**Case Study: A Helical Minibinder on a Lipocalin-like Domain**

The target is a lipocalin-like domain-containing protein from Bacteroidota. Lipocalins are typically β-barrel proteins, many of which carry small hydrophobic molecules. Both the structures and the effects on binding described here are computed, and no experiment has yet tested them.

Target sequence: MKNLFIALLTITFFITACSKEKKTLKNIAGQWNVTSSTVHLSSGSTTDLLGQNNIIMDFQSCESGSTCNVYTNTTIASTSTTNIDTSTYIVSENSGATTGFIITINDTTQYGISTLTSSEMTLTNPVGESQSGGAVAAGAGTDMTIITLAKL

The site lies mostly on β-strands and is rich in serine and threonine. Greasy side chains are set among these small polar ones: Val39, Leu41, Ile55, Met57, Ile105 and Ile147 on strands, Leu49 and Leu50 in a loop. Tyr111 adds an aromatic ring, and Asp48, Asp85 and Asp143 add negative charge. Such a surface offers hydrogen bonds widely but hydrophobic contact only in patches.

The binder is a minibinder of 89 residues, and its starting design is the first incumbent, the design each mutant is compared with.

Starting binder sequence: SKKKLLEKLLKNIGYIISNEVVKKFLEKFVEAIVEEDVDVNDDEKLDKILESLSDLLDDKDTQEFIKKQGITTEEFFRVLKVLAKQVFN

Predicted complex (target, then binder):
């Protein structure tokens, strides 16, 4: 009786974890407009990386544990010209991130996913810091980059 | 090879940075880090590289950007170090 109960609880836990990961990947997939990209120094200063240009990131659909493509479309406001570049991404679990997930770009740069809905995403570096909805990382003694995105 | 590594690292710049001043400076900085085989966590060597690139600060667009952000040159160099560490890690 106790072994069957423990086995059932274990199976339920794995099904729930797999469901969250699949939902996360489904929410990430698609086209996102970068609405802000900012470096926050621990001194309190901020630096805008985006300016008036437009960046669209097109995350191809991805399976758990797979490396997938993301296309970055940059439109230069002054010329209205668009450049497209290809990067890779992989989503993995990480308890340090607010959502429990990180995204790794080009096998090197890791972002914590601090918020993710069907329409909004916030990425932070280092992992585990968040500026979304508050000043949690402001003046926290760590310099960080915060990227906000809106689903198209 | 260093060429392949540099190509991969420069792709990491494009998805977060569209500002031409920051992008151009960071590309030169990342190129120098790779070429000189500097550890991105060695702040003293990073500062030496940035000092060797300081002539790029004479550009009017660069000075206008720094002024508009309300930051110092030292804060701008610190931003470049933050972004380089992000690109390498």
């Amino acid at each position: 009786m106790k072994n069957l109960f423990i086995a059932l609880l274990t199976i339920t836990f794995f099904i729930t974890a797999c469901s969250k990961e699949k939902k996360t990947l489904k929410n990430i997939a698609g086209q996102w407009n970068v609405t802000s990209s900012t470096v926050h120094l621990s001194s309190g200063s901020t630096t805008d990386l985006l300016g008036q240009n437009n960046i669209i990131m097109d995350f191809q659909s991805c399976e758990s544990g797979s490396t997938c493509n993301v296309y970055t479309n940059t439109t230069i406001a002054s010329t209205s010209t668009t450049n497209i570049d290809t990067s890779t991404y992989i989503v993995s679990e990480n308890s340090g991130a607010t959502t429990g997930f990180i995204i790794t770009i080009n096998d090197t740069t890791q972002y914590g996913i601090s918020t993710l809905t069907s329409s909004e995403m916030t990425l932070t570096n280092p992992v585990g810091e968040s500026q979304s909805g508050g000043a949690v990382a402001a003046g926290a003694g760590t310099d960080m980059t915060i990227i906000t995105l809106a689903k198209l | 090879s260093k060429k392949k590594l540099l190509e991969k690292l420069l792709k990491n710049i494009g998805y977060i940075i569209s500002n031409e001043v920051v992008k151009k400076f960071l590309e030169k900085f990342v190129e120098a880090i790779v070429e000189e085989d500097v550890d991105v966590n060695d702040d003293e060597k990073l500062d030496k590289i940035l000092e060797s690139l300081s002539d790029l600060l004479d550009d009017k667009d660069t000075q206008e950007f720094i002024k508009k952000q309300g930051i110092t040159t030292e804060e701008f160099f610190r931003v470049l170090k933050v972004l380089a560490k992000q690109v390498f890690n």

Three parts of the binder meet the target. Helix 1 supplies Lys11, Asn12, Tyr15 and Ile16, and the loop after it supplies Ile17, Ser18 and Asn19. Helix 4 adds Phe65 and Gln69. Helix 5 adds Glu75, Arg78, Val79, Val82, Leu83 and Gln86.

1. The first mutant carries Lys11Leu on helix 1 and Arg78Tyr on helix 5. If the binder undergoes both mutations, its complex with the target is predicted to form far less readily, so the incumbent stays. In the incumbent, the Lys11 side chain hydrogen-bonds to the backbone of target Thr86, while Arg78 lies against Leu41, hydrogen-bonds to Ser42 and forms a salt bridge with Asp143. The mutant's modelled placement is too uncertain for its contacts to be read. Neither replacement can carry the positive charge that Asp143 attracts, which may contribute, but the two mutations are not separated.

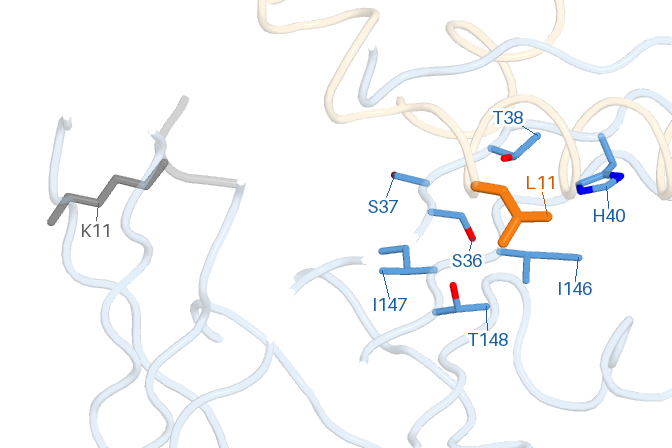
Lys11Leu laid onto the incumbent's pose, with the old side chain gray, the new one orange and target residues including Ser37 and Ile147 blue. The close-ups each come from a single predicted structure, whose polar contacts are dashed; the text follows the consensus of the predictions, so the two can differ.

2. The next mutant combines Tyr15Gln on helix 1 with Asn19Asp in the loop. In the event of both mutations, affinity for the target will probably stay put, and the incumbent is kept. Tyr15 packs on target Met57, Thr72, Ile105 and Tyr111 and hydrogen-bonds to Tyr111. Gln15 instead packs on Thr72 and Asp85 and hydrogen-bonds to Ser87 and the backbone of Asp85. Asp19 keeps the contacts of Asn19, namely its backbone pairing with Leu49 and its packing there. New polar contacts may offset the lost aromatic ones.

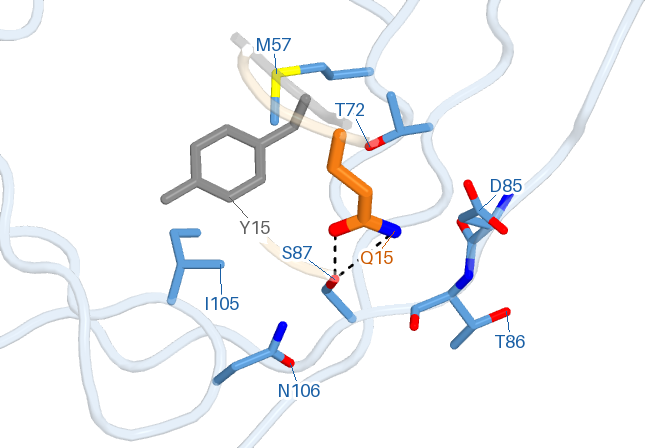
Tyr15Gln beside target residues Met57, Thr72, Asp85 and Ser87.

3. Asn12Tyr changes a single helix 1 residue. Provided this mutation is present, the binder's hold on the target is predicted to loosen, and the incumbent remains. Asn12 hydrogen-bonds to target Asn106 and Thr108. Tyr12 gives these up, packs on Ile105 and Thr109, and hydrogen-bonds to Thr109 and Tyr111. Its neighbor Tyr15 meanwhile loses its contacts with Tyr111, and Ile16 loses its backbone hydrogen bond to Ser37. The larger side chain probably gains contacts of its own at its neighbors' expense.

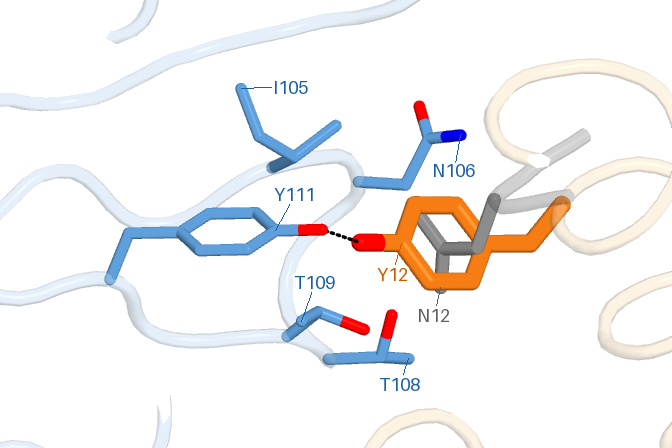
Asn12Tyr beside target residues Ile105, Asn106, Thr108, Thr109 and Tyr111.

4. Gln69Asn on helix 4 is joined by Glu75Leu on helix 5. If the binder undergoes both mutations, its complex with the target is expected to form far less readily, and the incumbent stands. Gln69 packs on target Thr47, and its side chain hydrogen-bonds to the backbone of Asp48. Glu75 packs on Leu41. No dependable placement emerges for the mutant, so its contacts cannot explain the result. Asparagine is shorter than glutamine and leucine lacks glutamate's charge, but the share of each change is unknown.

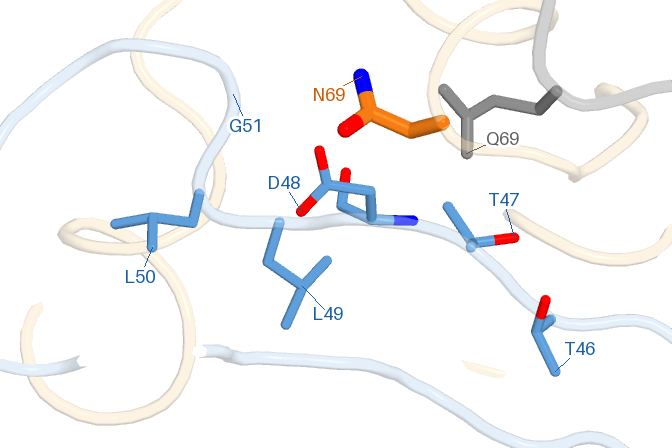
Gln69Asn laid onto the incumbent's pose, near target residues Thr47, Asp48 and Leu49.

5. Phe88Leu falls near the end of helix 5. In the event of this mutation, predicted affinity for the target will probably stay put, so the incumbent is unchanged. Neither Phe88 nor Leu88 has a lasting contact with the target. Exchanging one hydrophobic side chain for another, away from the interface, would be expected to matter little to binding.

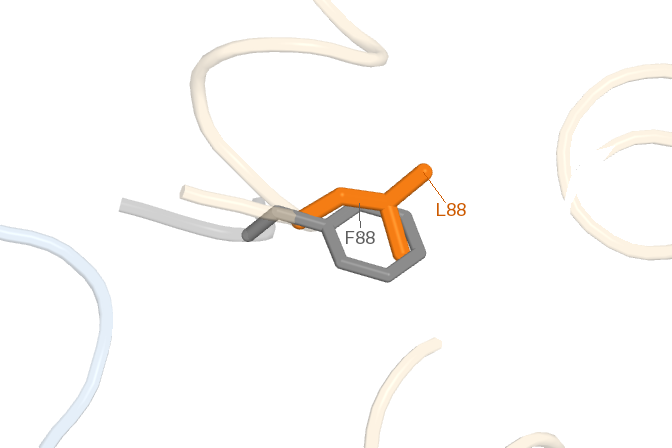
Phe88Leu, a position with no target residue close enough to be drawn.

6. Tyr15Gln now appears alone. Provided it is present, the binder's hold on the target is predicted to stay about as it was, and the incumbent is retained. The tyrosine's packing on Met57, Thr72, Ile105 and Tyr111 disappears, as does its hydrogen bond to Tyr111. Gln15 hydrogen-bonds to target Thr72 and Ser87 instead, while Ile16 loses its backbone hydrogen bond to Ser37. A polar side chain seems able to serve here because polar target groups lie beside the greasy ones.

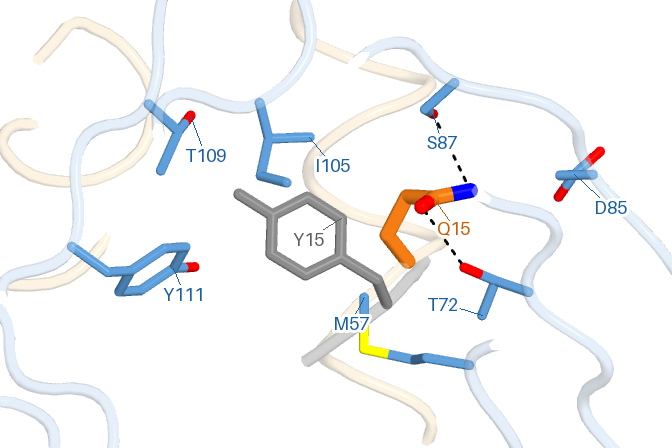
Tyr15Gln beside target residues Met57, Thr72, Ser87 and Tyr111.

7. Lys11Arg keeps the positive charge on helix 1. If the binder undergoes this mutation, its complex with the target is predicted to form about as readily, and the incumbent is not replaced. The hydrogen bond from the Lys11 side chain to the backbone of Thr86 is lost, and Arg11 finds no lasting contact in its place. That single bond therefore appears to contribute little to the predicted binding.

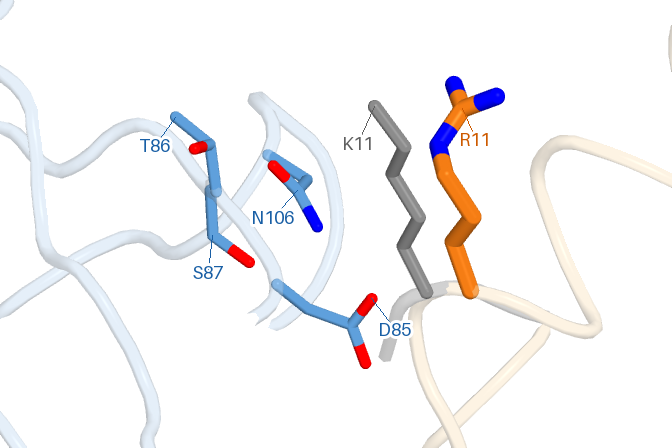
Lys11Arg beside target residues Asp85, Thr86, Ser87 and Asn106.

8. Ile16Val trims a hydrophobic side chain on helix 1. In the event of this mutation, computed affinity for the target will probably stay put, leaving the incumbent in place. Val16, like Ile16, packs on target Ile147 and hydrogen-bonds to Ser37 through its own backbone. The slightly smaller side chain evidently preserves the modelled contacts, which agrees with the unchanged prediction.

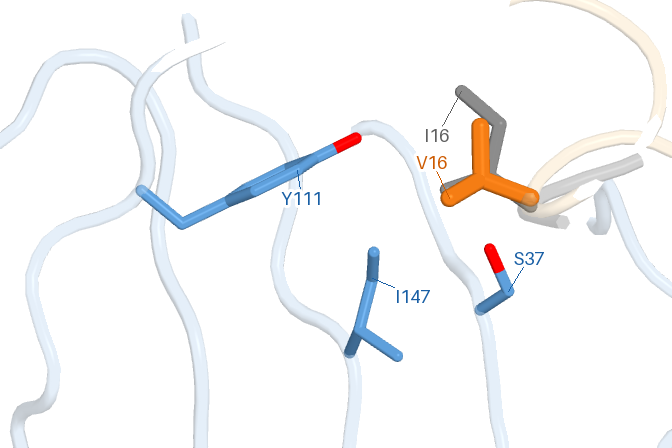
Ile16Val beside target residues Ser37, Tyr111 and Ile147.

9. Tyr15Trp on helix 1 is paired with Gln69Tyr on helix 4. Provided both are present, the binder's hold on the target is predicted to loosen, and the incumbent stays. Trp15 still packs on Met57, Ile105 and Tyr111, but it hydrogen-bonds to Thr72 rather than Tyr111. Tyr69 packs on Asp48, without the earlier packing on Thr47 or the hydrogen bond to the Asp48 backbone. Ile16 loses its contacts with Ser37 and Ile147. Two bulkier side chains may fit less well, though the pair leaves open which one matters.

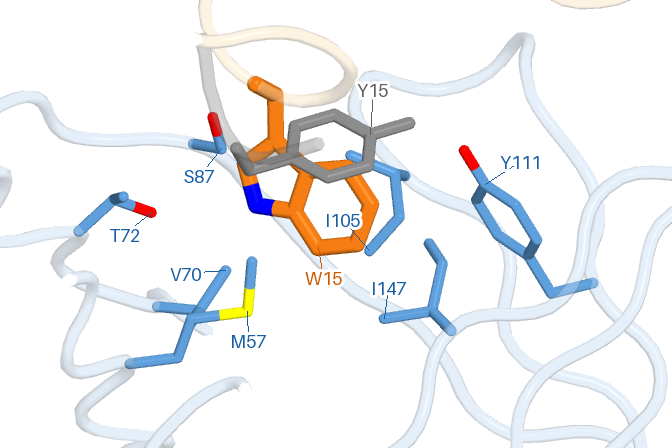
Tyr15Trp beside target residues Met57, Thr72, Ile105 and Tyr111.

10. Tyr15Gln returns, this time with Ile16Met. If the binder undergoes both mutations, its complex with the target is predicted to form about as readily, and the incumbent persists. Gln15 packs on Asp85 and hydrogen-bonds to Ser87, Asn106 and the backbone of Thr86. Met16 makes only slight contact with Ser37, Thr109 and Tyr111, giving up the Ile147 packing, and Ile17 no longer packs on Leu49. The new polar contacts around Gln15 may compensate for these losses.

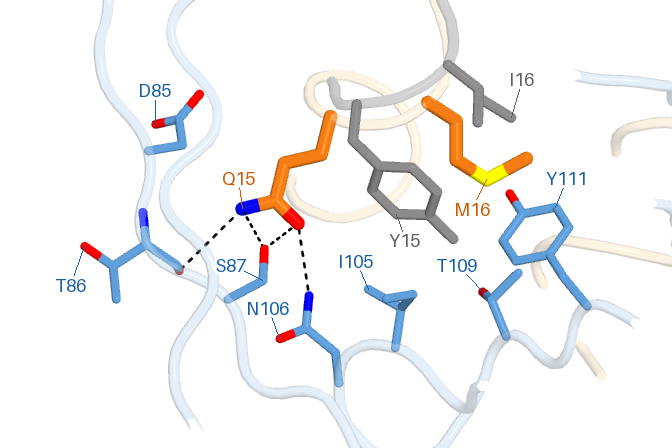
Tyr15Gln and Ile16Met beside target residues Asp85, Ser87, Asn106 and Tyr111.

11. Lys11Gln removes the positive charge from this helix 1 position. In the event of this mutation, affinity for the target will probably stay put, so the incumbent holds its place. Gln11 keeps the side-chain hydrogen bond to the backbone of Thr86, although Ile16 loses its packing on Ile147. With arginine also tolerated here, neither the charge nor the hydrogen bond looks essential to the prediction.

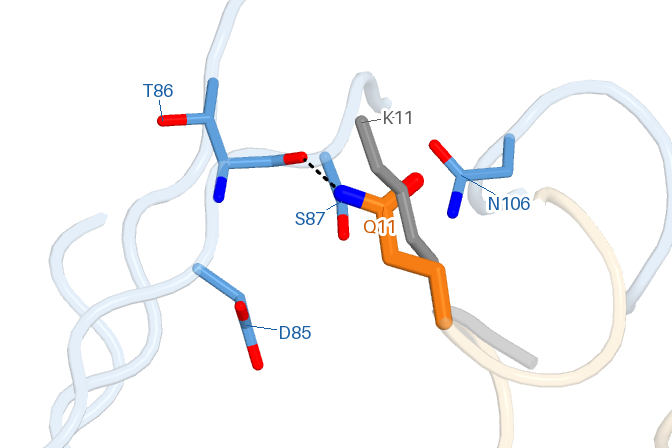
Lys11Gln beside target residues Asp85, Thr86, Ser87 and Asn106.

12. Gln69His and Glu75His place histidine on helices 4 and 5. Provided both are present, the binder's hold on the target is predicted to loosen greatly, and the incumbent survives. What is at stake is Gln69's contact with Thr47 and the Asp48 backbone, together with Glu75's packing on Leu41. The mutant again lacks a trustworthy modelled placement, so the contacts offer no explanation, and the two changes cannot be judged separately.

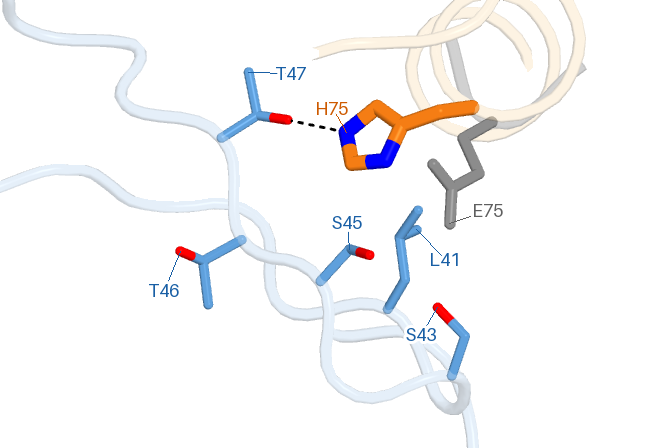
Glu75His near target residues Leu41, Ser43, Ser45, Thr46 and Thr47.

13. Gly14Asn on helix 1 is combined with Ser18Ala in the loop. If the binder undergoes both mutations, its complex with the target is predicted to form more readily, and this mutant becomes the incumbent. Gly14 only grazes Thr74, whereas Asn14 packs on and hydrogen-bonds to target Asp85. Ser18 loses its side-chain hydrogen bonds to Asn53 and the Leu50 backbone. Ala18 retains the backbone hydrogen bonds to Leu49 and Asn53 and packs on Leu50, Asn53 and Ile55. An added polar contact at one position and a less polar side chain beside greasy residues at the other may both help, but their shares are unresolved.

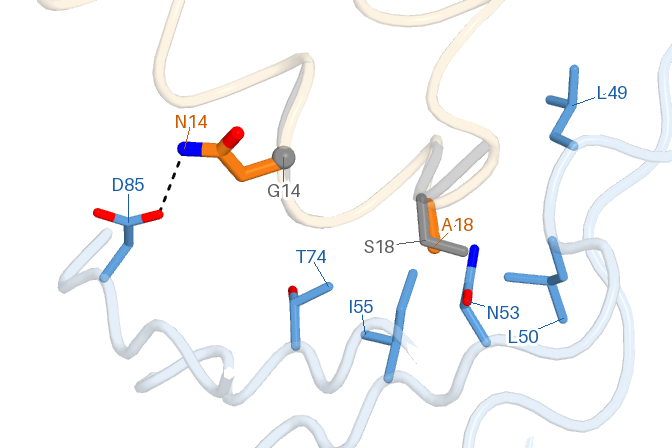
Gly14Asn and Ser18Ala beside target residues Leu50, Asn53, Ile55 and Asp85.

14. Ile17Val is made in the loop of the new incumbent. In the event of this mutation, affinity for the target will probably increase, and the mutant is carried forward as the incumbent. Both Ile17 and Val17 pack on target Leu49. Valine is slightly smaller and equally nonpolar, but the listed contact is the same, so the contacts do not explain the predicted gain.

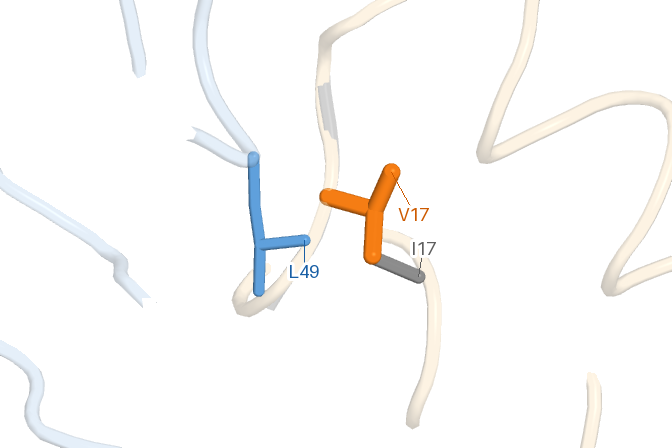
Ile17Val beside target residue Leu49.

15. Asn12Gln on helix 1 is joined by Ala18Ser, which restores the loop's original serine. Provided both are present, the binder's hold on the target is predicted to loosen greatly, and the incumbent is kept. Gln12 retains hydrogen bonds to Thr108 and Thr109 but loses the one to Asn106. Ser18 recovers its side-chain hydrogen bonds to Asn53 and the Leu50 backbone. Elsewhere, Asn14 loses its hydrogen bond to Asp85, Ile16 its backbone bond to Ser37, and Asn19 its backbone pairing with Leu50. These scattered losses may outweigh what serine regains, though neither mutation can be blamed alone.

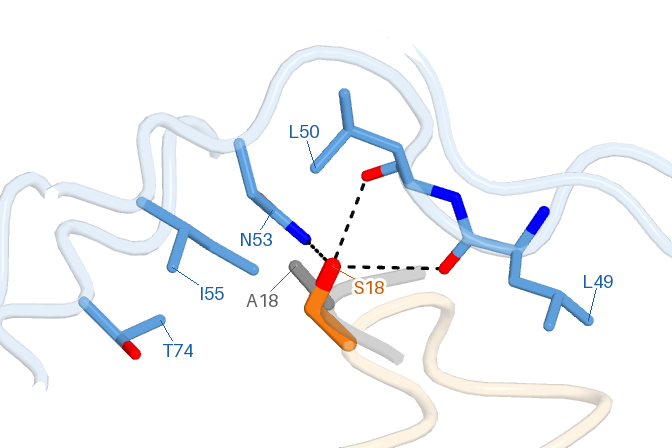
Ala18Ser beside target residues Leu49, Leu50, Asn53 and Ile55.

The best design overall is therefore the incumbent from the fourteenth paragraph. It differs from the start by Gly14Asn, Ile17Val and Ser18Ala, and is predicted to bind better than the starting design.

Final binder sequence: SKKKLLEKLLKNINYIVANEVVKKFLEKFVEAIVEEDVDVNDDEKLDKILESLSDLLDDKDTQEFIKKQGITTEEFFRVLKVLAKQVFN

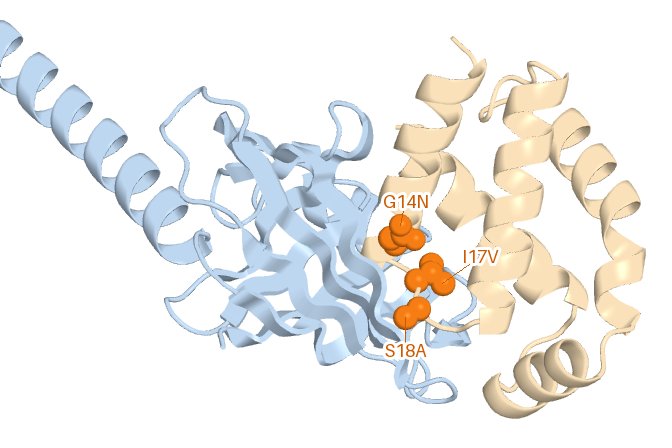
The whole final complex, with the target pale blue, the binder pale orange and the side chains of Asn14, Val17 and Ala18 as orange spheres.

What the predictions favor is a binder that matches this target's mixture of polar and greasy surface. On helix 1, position 12 favors asparagine, which reaches Asn106 and Thr108; tyrosine is predicted to be worse, and glutamine is doubtful because it was tried only alongside another change. Position 14 appears to suit asparagine facing Asp85. Position 15 accepts tyrosine or glutamine, position 16 accepts isoleucine or valine, and position 11 accepts lysine, arginine or glutamine. In the loop, compact nonpolar side chains are favored: valine at 17 against Leu49 and, less certainly, alanine at 18 near Leu50 and Ile55.

On helices 4 and 5, Gln69 and Glu75 are best left alone, since every paired change there is predicted to weaken binding, though neither has been tested singly. Arg78 is worth keeping for its salt bridge with Asp143, with similar doubt. Val79, Val82 and Leu83 cover Val39 and its greasy neighbors, and Gln86 hydrogen-bonds to Tyr111 and Thr145; these four look important from their contacts but remain untried. Above all, the predictions advise against adding bulk at position 12 and against judging a mutation by its own new contacts while ignoring those its neighbors lose.